Client: Which surface of the target does this minibinder cover? The target is a DUF6968 domain-containing protein from Sphingomonadales.

Target sequence: MKTPSDVGDIVASRIFDREDGKVSLSFHKPGPYPDPELDADPDDPPWRCFYTIAFPDGETKRSYSVGIDSIQALLLAFAGAMQALQYVGDGTPTRRPPLQWLGEDDLGLSIRHFE

Starting binder: SVTKKEIDERGKEVKEFGKENGILTEIDPYIMKRLVQKVLGEEIKNVSEAKEIYEKLSDEDYGKVFLRILRMLSRKDEKFKPFLEEFEELFLNR

A model of the two together, with the target as the first chain:
Amino acid sequence: MKTPSDVGDIVASRIFDREDGKVSLSFHKPGPYPDPELDADPDDPPWRCFYTIAFPDGETKRSYSVGIDSIQALLLAFAGAMQALQYVGDGTPTRRPPLQWLGEDDLGLSIRHFE
Amino acid sequence: SVTKKEIDERGKEVKEFGKENGILTEIDPYIMKRLVQKVLGEEIKNVSEAKEIYEKLSDEDYGKVFLRILRMLSRKDEKFKPFLEEFEELFLNR
Repeated sequence: MKTPSDVGDIVASRIFDREDGKVSLSFHKPGPYPDPELDADPDDPPWRCFYTIAFPDGETKRSYSVGIDSIQALLLAFAGAMQALQYVGDGTPTRRPPLQWLGEDDLGLSIRHFE
Repeated sequence: SVTKKEIDERGKEVKEFGKENGILTEIDPYIMKRLVQKVLGEEIKNVSEAKEIYEKLSDEDYGKVFLRILRMLSRKDEKFKPFLEEFEELFLNR
């Protein structure tokens, strides 16, 4: 239930289909993240990208990834989000029900070429 | 004192826990370079050098890097706090 002021505006989103309804994924604008465990160089701070997932039952998940710049933070947020979509996250290895996007199991979060 | 082997074993447990909870725990090599720099208090040229230095750290410095990783993970998600608290007890009190 954390709503920090530095989460950032949503810059990209996608809605997935599940048997019981829609699952939404949003990525937030990456921002500088001076972390006390990392170097506190104000000219070269690490970056943080939040993402939010909303499920049909009203559950929401929010987390972030840290990168050396905004692009890396965003790329790592994609990886984090894909992992969060897969598991319930209740302390057990319980998987979430399968998702589809545009009728396919590939959720389209990586670049593909038509062959 | 805590050895690098014991730290590696705990790292595997944390990684598996994160995977099963949908939380990415892997640390990017550039972020790892910054962690090693912070622990040693000196600048490291690049990721390749950071990897070589990291592999040769003392048990104490290796543990300091891992402690910082656990703090970052625990700030990210409180489900990691038990790992942090247990390691703090083991590493800082021994």

Consultant: It covers an acidic loop, a strand, one face of a helix and the loop beyond it. All structures and outcomes here come from computational predictions of the interface, not from measurement.

Client: Assess whether the binder swap Leu24Tyr damages binding.

Consultant: It doesn't; predicted binding improves, making this the running best. Both side chains reach from a binder loop to Ala79 and Gly80 on the target helix. The ring may cover these small residues better, though the unchanged partners leave the reason uncertain.

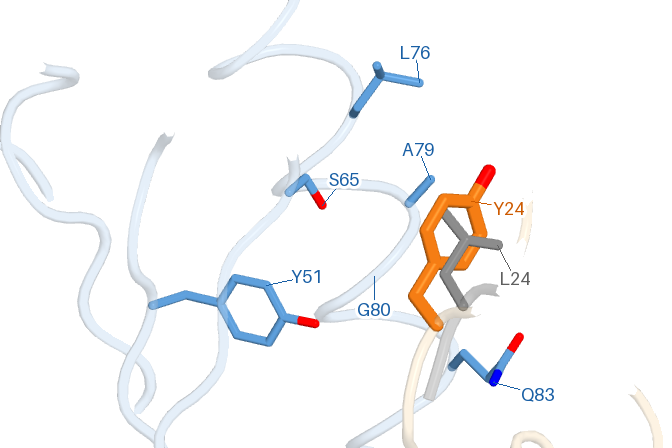
Leu24Tyr near target Ala79 and Gly80, with the old side chain gray, the new one orange and target residues blue. Throughout, dashed lines are the polar contacts of just the one model drawn; the description keeps to bonds found in a majority of the models.

Client: True or false: Tyr30Gly, Ile31Val and Arg75Trp together loosen binding relative to the running best.

Consultant: False; predicted binding is roughly equal, and the running best stands. Gly30 only grazes target Ile68, but Val31 now rests against it. Trp75 trades a salt bridge with target Asp35 for a hydrogen bond to Tyr33, so gains and losses may cancel.

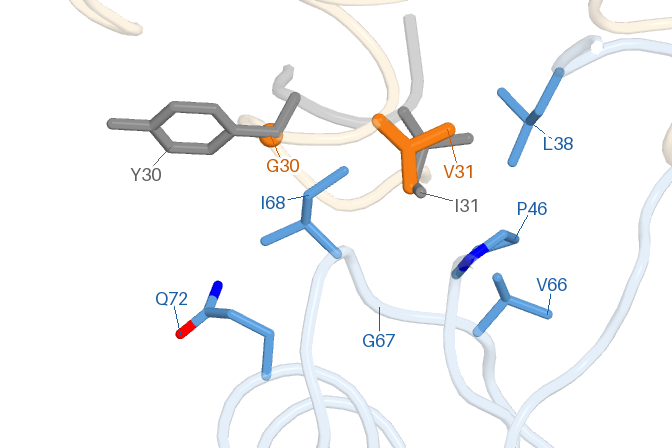
Ile31Val and Tyr30Gly near target Leu38 and Ile68.

Client: Is the variant with Lys19Arg, Tyr24Lys and Arg68Lys predicted to bind more strongly?

Consultant: No, it appears to bind more weakly and is dropped. Lys68 keeps the salt bridge to target Glu37 but loses the hydrogen bond to Pro36's backbone. Lys24 brings charge against target Ala79 and Gly80, while Arg19 leans on Tyr87. No single swap can be blamed.

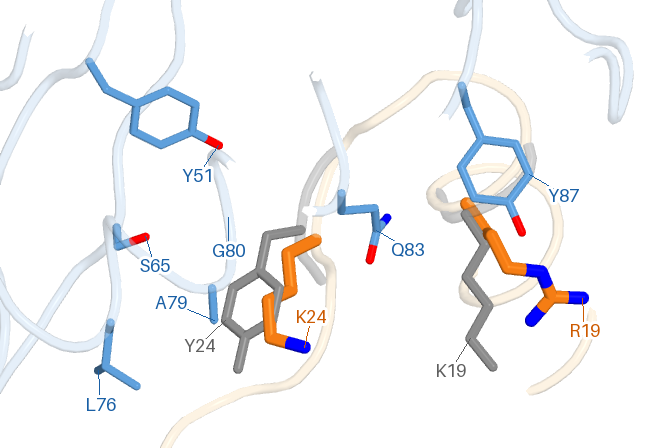
Tyr24Lys and Lys19Arg near target Ala79, Gly80 and Tyr87.

Client: Assess whether Leu35Met, Arg68Ala and Lys76Leu together damage binding.

Consultant: They do; predicted binding suffers badly, so they are dropped. The original residues touch target Leu38 and hydrogen-bond to the backbone of Pro36, Glu37 and Tyr64. Alanine and leucine side chains cannot make those bonds, but the variant cannot be placed reliably, so its contacts are unknown.

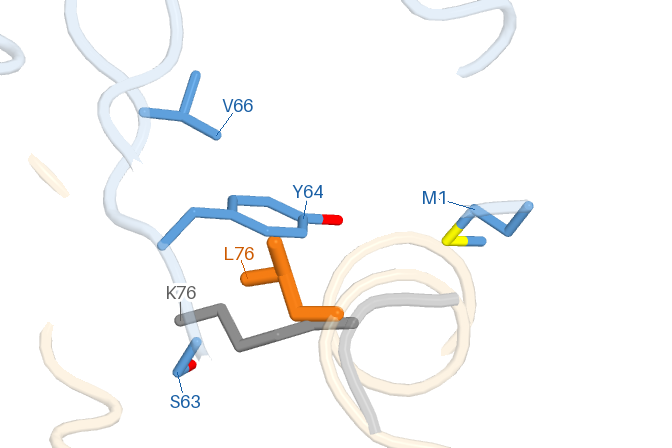
Lys76Leu, laid onto the earlier design's pose, near target Tyr64 and Val66.

Client: True or false: Arg68Asn alone loosens binding.

Consultant: True, it is predicted to bind less tightly, so Arg68 stays. Asparagine still touches target Glu37 but loses the salt bridge and backbone hydrogen bonds, and binder Arg71 loses its salt bridge too. This acidic loop seems to suit arginine's reach and charge.

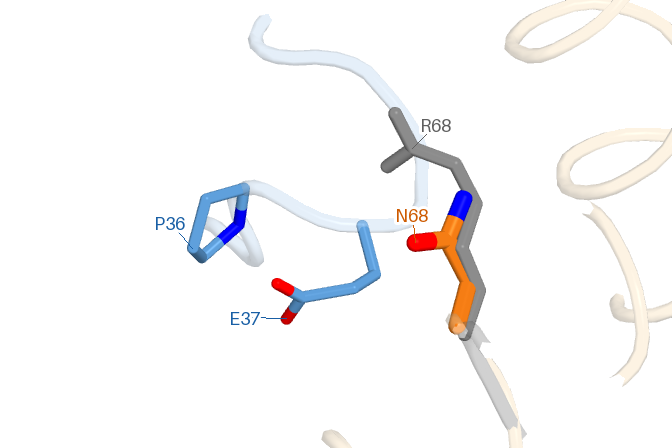
Arg68Asn near target Pro36 and Glu37.

Client: Is Lys19Tyr predicted to bind more strongly?

Consultant: Yes, it appears to, and it becomes the running best. Lysine, on the binder's first helix, only brushes target Gln83 and Tyr87, whereas tyrosine settles against both. Its broad ring probably offers them more surface than a flexible chain does.

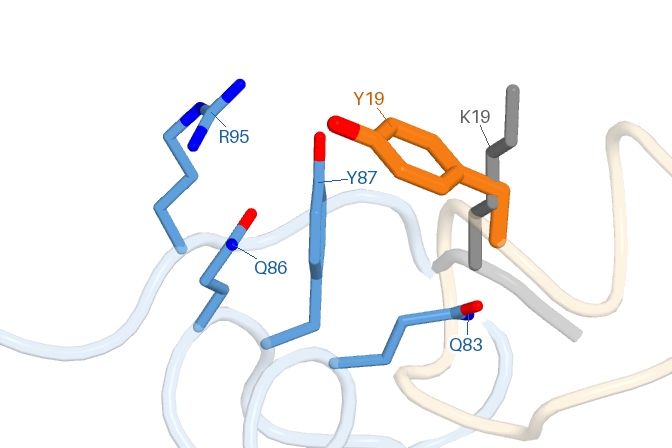
Lys19Tyr near target Gln83 and Tyr87.

Client: Assess whether Met72Ile damages binding.

Consultant: It does; computed binding suffers, so the swap is dropped. Both residues lie against target Glu37 and Leu38, so the contacts don't explain it. Isoleucine's branching near the backbone may fit less comfortably.

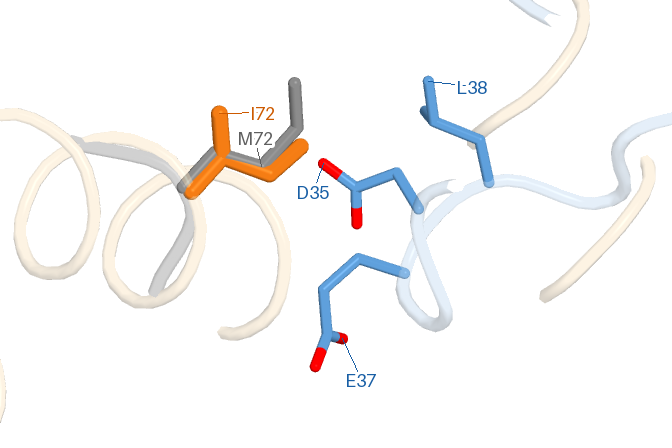
Met72Ile near target Glu37 and Leu38.

Client: True or false: the step combining Tyr24Ser, Arg71Lys and Met72Ser loosens binding.

Consultant: False; predicted binding tightens, and all three enter the running best. Ser72 gains a hydrogen bond to target Asp35 while still touching Leu38. Lys71 loses the salt bridge to target Glu37, and Ser24 hardly reaches the target helix. However, binder Glu26 now meets target Leu76, and binder Asp28 bonds to target Ile68's backbone. Removing the ring may let that binder loop settle differently, but the credit cannot be divided.

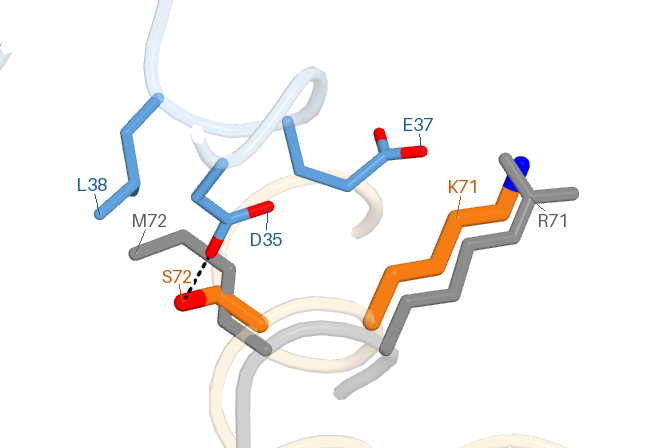
Met72Ser and Arg71Lys near target Asp35, Glu37 and Leu38.

Client: Is Asp28Trp predicted to bind more strongly?

Consultant: No, it appears to bind far more weakly and is dropped. Aspartate nestles against target Gly67, Gln72 and Leu76, hydrogen-bonding to Gln72 and the Ile68 backbone. Tryptophan merely touches Gln72, and is probably too bulky for this niche.

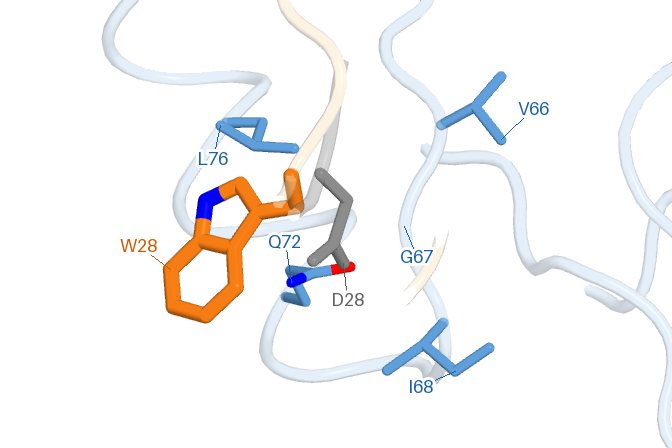
Asp28Trp near target Gly67, Ile68 and Gln72.

Client: Assess whether Tyr19Asp, Arg75Asn and Lys76Tyr together damage binding.

Consultant: They do; modelled binding suffers greatly, and none is kept. Asp19 hydrogen-bonds to target Gln83 but gives up the ring's packing and its bond to Gln86. Asn75 loses the salt bridge to target Asp35, and Tyr76 the bond to target Tyr64's backbone. Any of these may contribute.

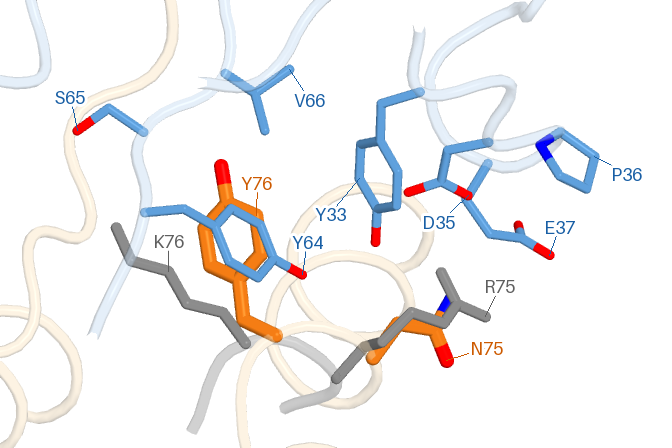
Lys76Tyr and Arg75Asn near target Asp35 and Tyr64.

Client: True or false: Glu20Gln binds less tightly than the running best.

Consultant: True, by prediction, so Glu20 stays. Glutamine keeps touching target Pro93 and adds backbone bonds to Asp90 and Gly91, but binder Asn21 loses its close fit against target Gly89 and Gly91. That shift may cost more than the new bonds return.

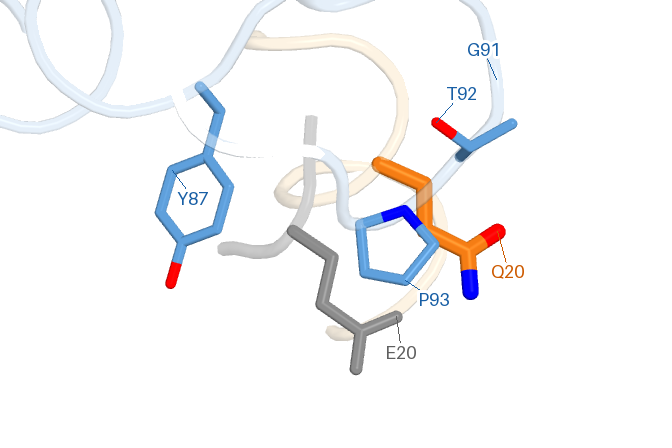
Glu20Gln near target Gly91, Thr92 and Pro93.

Client: Is Arg34Gln predicted to bind more strongly?

Consultant: No, it appears weaker, so Arg34 stays. Glutamine still meets target Ile68 but loses the hydrogen bond to Asp44's backbone, perhaps for lack of reach. Binder Asn21 also loses its hold on the target loop.

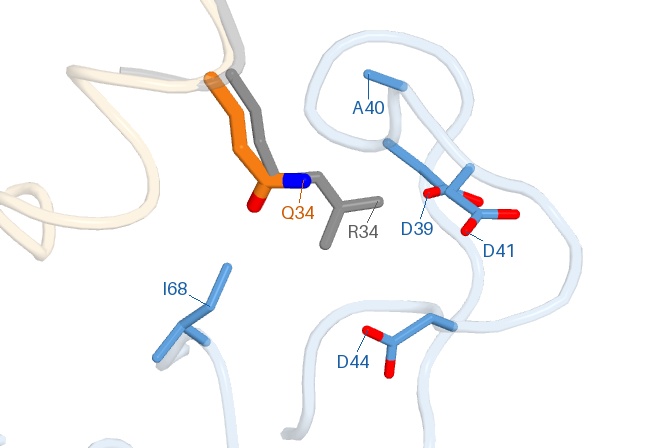
Arg34Gln near target Asp44 and Ile68.

Client: Assess whether Asp28Arg damages binding.

Consultant: It does; predicted binding falls sharply, and Asp28 stays. Arginine touches target Gln72 and Leu76 but makes none of aspartate's hydrogen bonds. A long, positive donor seems a poor substitute for a compact, negative acceptor.

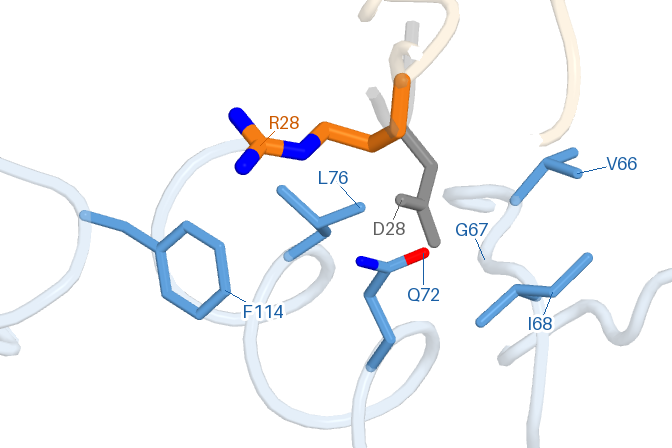
Asp28Arg near target Ile68, Gln72 and Leu76.

Client: True or false: Glu26Ser, Lys38Arg and Ser72Met together loosen binding.

Consultant: True, modelled binding is less tight, and the running best stands. Ser26 lets go of target Leu76, Met72 forfeits the hydrogen bond to target Asp35, and Arg38 only skims the acidic loop. Binder Asn21 loses contacts too, so this step isolates no cause.

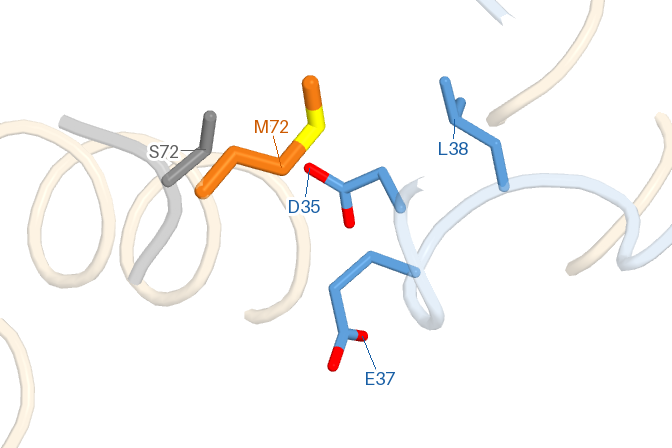
Ser72Met near target Asp35, Glu37 and Leu38.

Client: Is Ser24Thr predicted to bind more strongly?

Consultant: No, it appears to bind more weakly, so Ser24 stays. Threonine sits more fully against target Gly80, while binder Lys79 loses its bond to target Gly89's backbone. Since the larger tyrosine helps in an earlier step, size alone is an unlikely explanation; branching may disturb the binder loop.

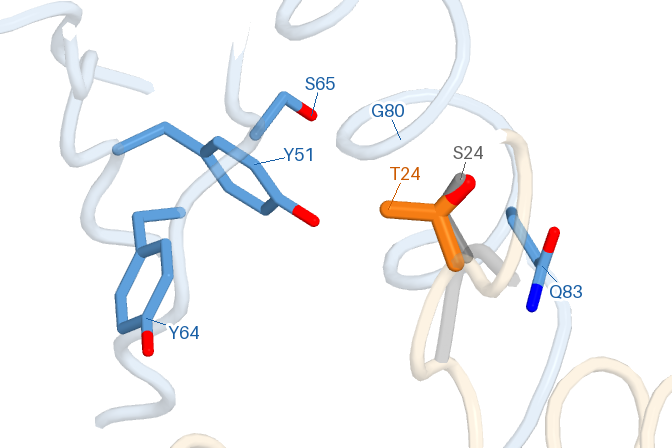
Ser24Thr near target Gly80 and Gln83.

Client: Assess whether Asp28Asn damages binding.

Consultant: It does; predicted binding suffers severely, and the swap is dropped. Asparagine keeps the hydrogen bond to target Gln72 but loses the one to Ile68's backbone, along with contact at Gly67 and Leu76. With size almost unchanged, the carboxylate itself seems to matter.

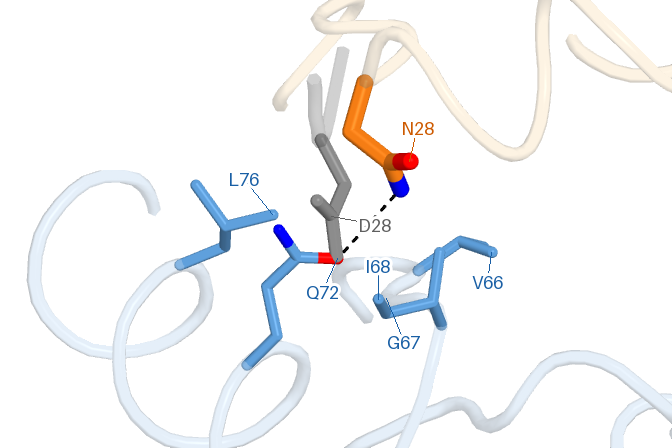
Asp28Asn near target Gly67, Ile68 and Gln72.

Client: True or false: Arg75Ala binds less tightly than the running best.

Consultant: False; computed binding is roughly equal, and the swap isn't adopted. Alanine gives up the salt bridge to target Asp35 and the contact with Pro36, which suggests these add little, perhaps because water competes for the charges.

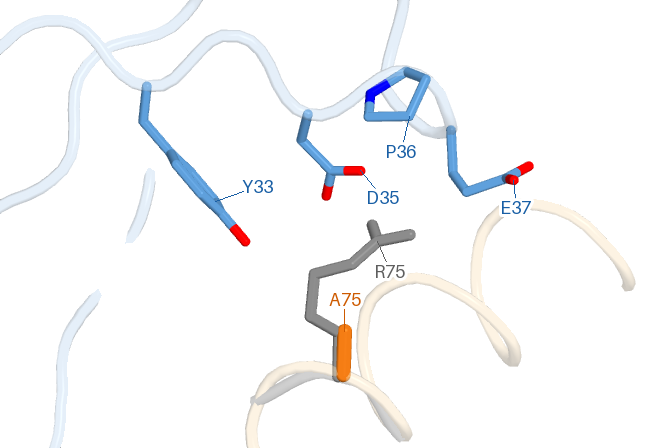
Arg75Ala near target Asp35 and Pro36.

Client: Is Tyr30Phe predicted to bind more strongly?

Consultant: No, it appears comparable, so Tyr30 stays. Either ring rests on target Ile68, which suggests the hydroxyl is dispensable.

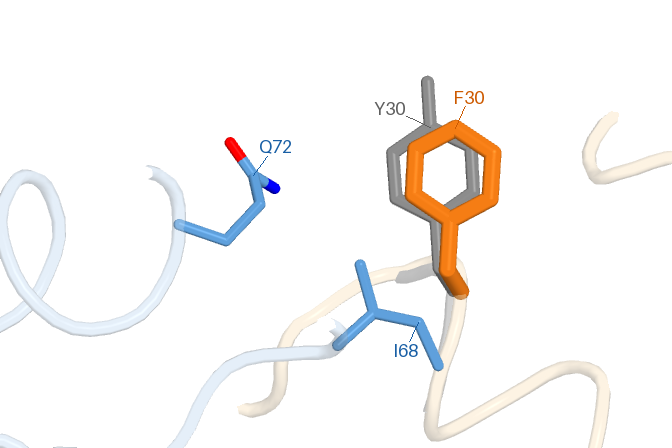
Tyr30Phe near target Ile68 and Gln72.

Client: Which design is best overall?

Consultant: The one carrying Lys19Tyr, Leu24Ser, Arg71Lys and Met72Ser, which is predicted to bind far better than the start.

Its sequence: SVTKKEIDERGKEVKEFGYENGISTEIDPYIMKRLVQKVLGEEIKNVSEAKEIYEKLSDEDYGKVFLRILKSLSRKDEKFKPFLEEFEELFLNR

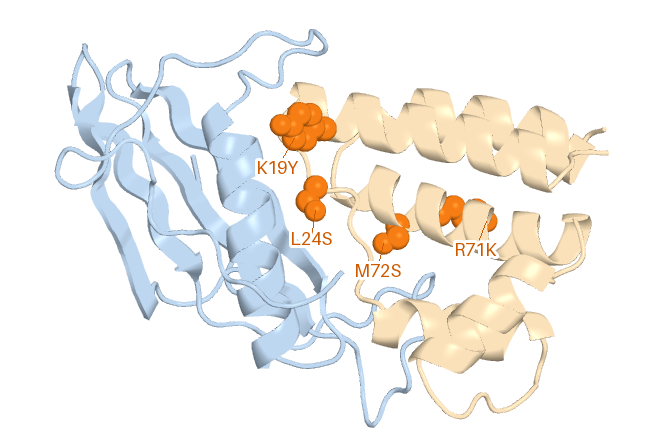
The whole final complex, with the target pale blue, the binder pale orange and side chains that differ from the start as orange spheres.

Client: What does this target want from a binder?

Consultant: Above all, the predictions favor aspartate at binder position 28, hydrogen-bonded to target Gln72 and the Ile68 backbone. They also favor tyrosine at 19, against target Gln83 and Tyr87, and arginines at 34 and 68, which reach the acidic loop's backbone. Serines at 24 and 72 with lysine at 71 are favored as a set, while binder positions 30 and 75 look tolerant.

They argue against bulky, positive or even neutral look-alike replacements for binder Asp28, against shorter neutral side chains at 34 and 68, and against glutamine at 20, threonine at 24 and isoleucine at 72.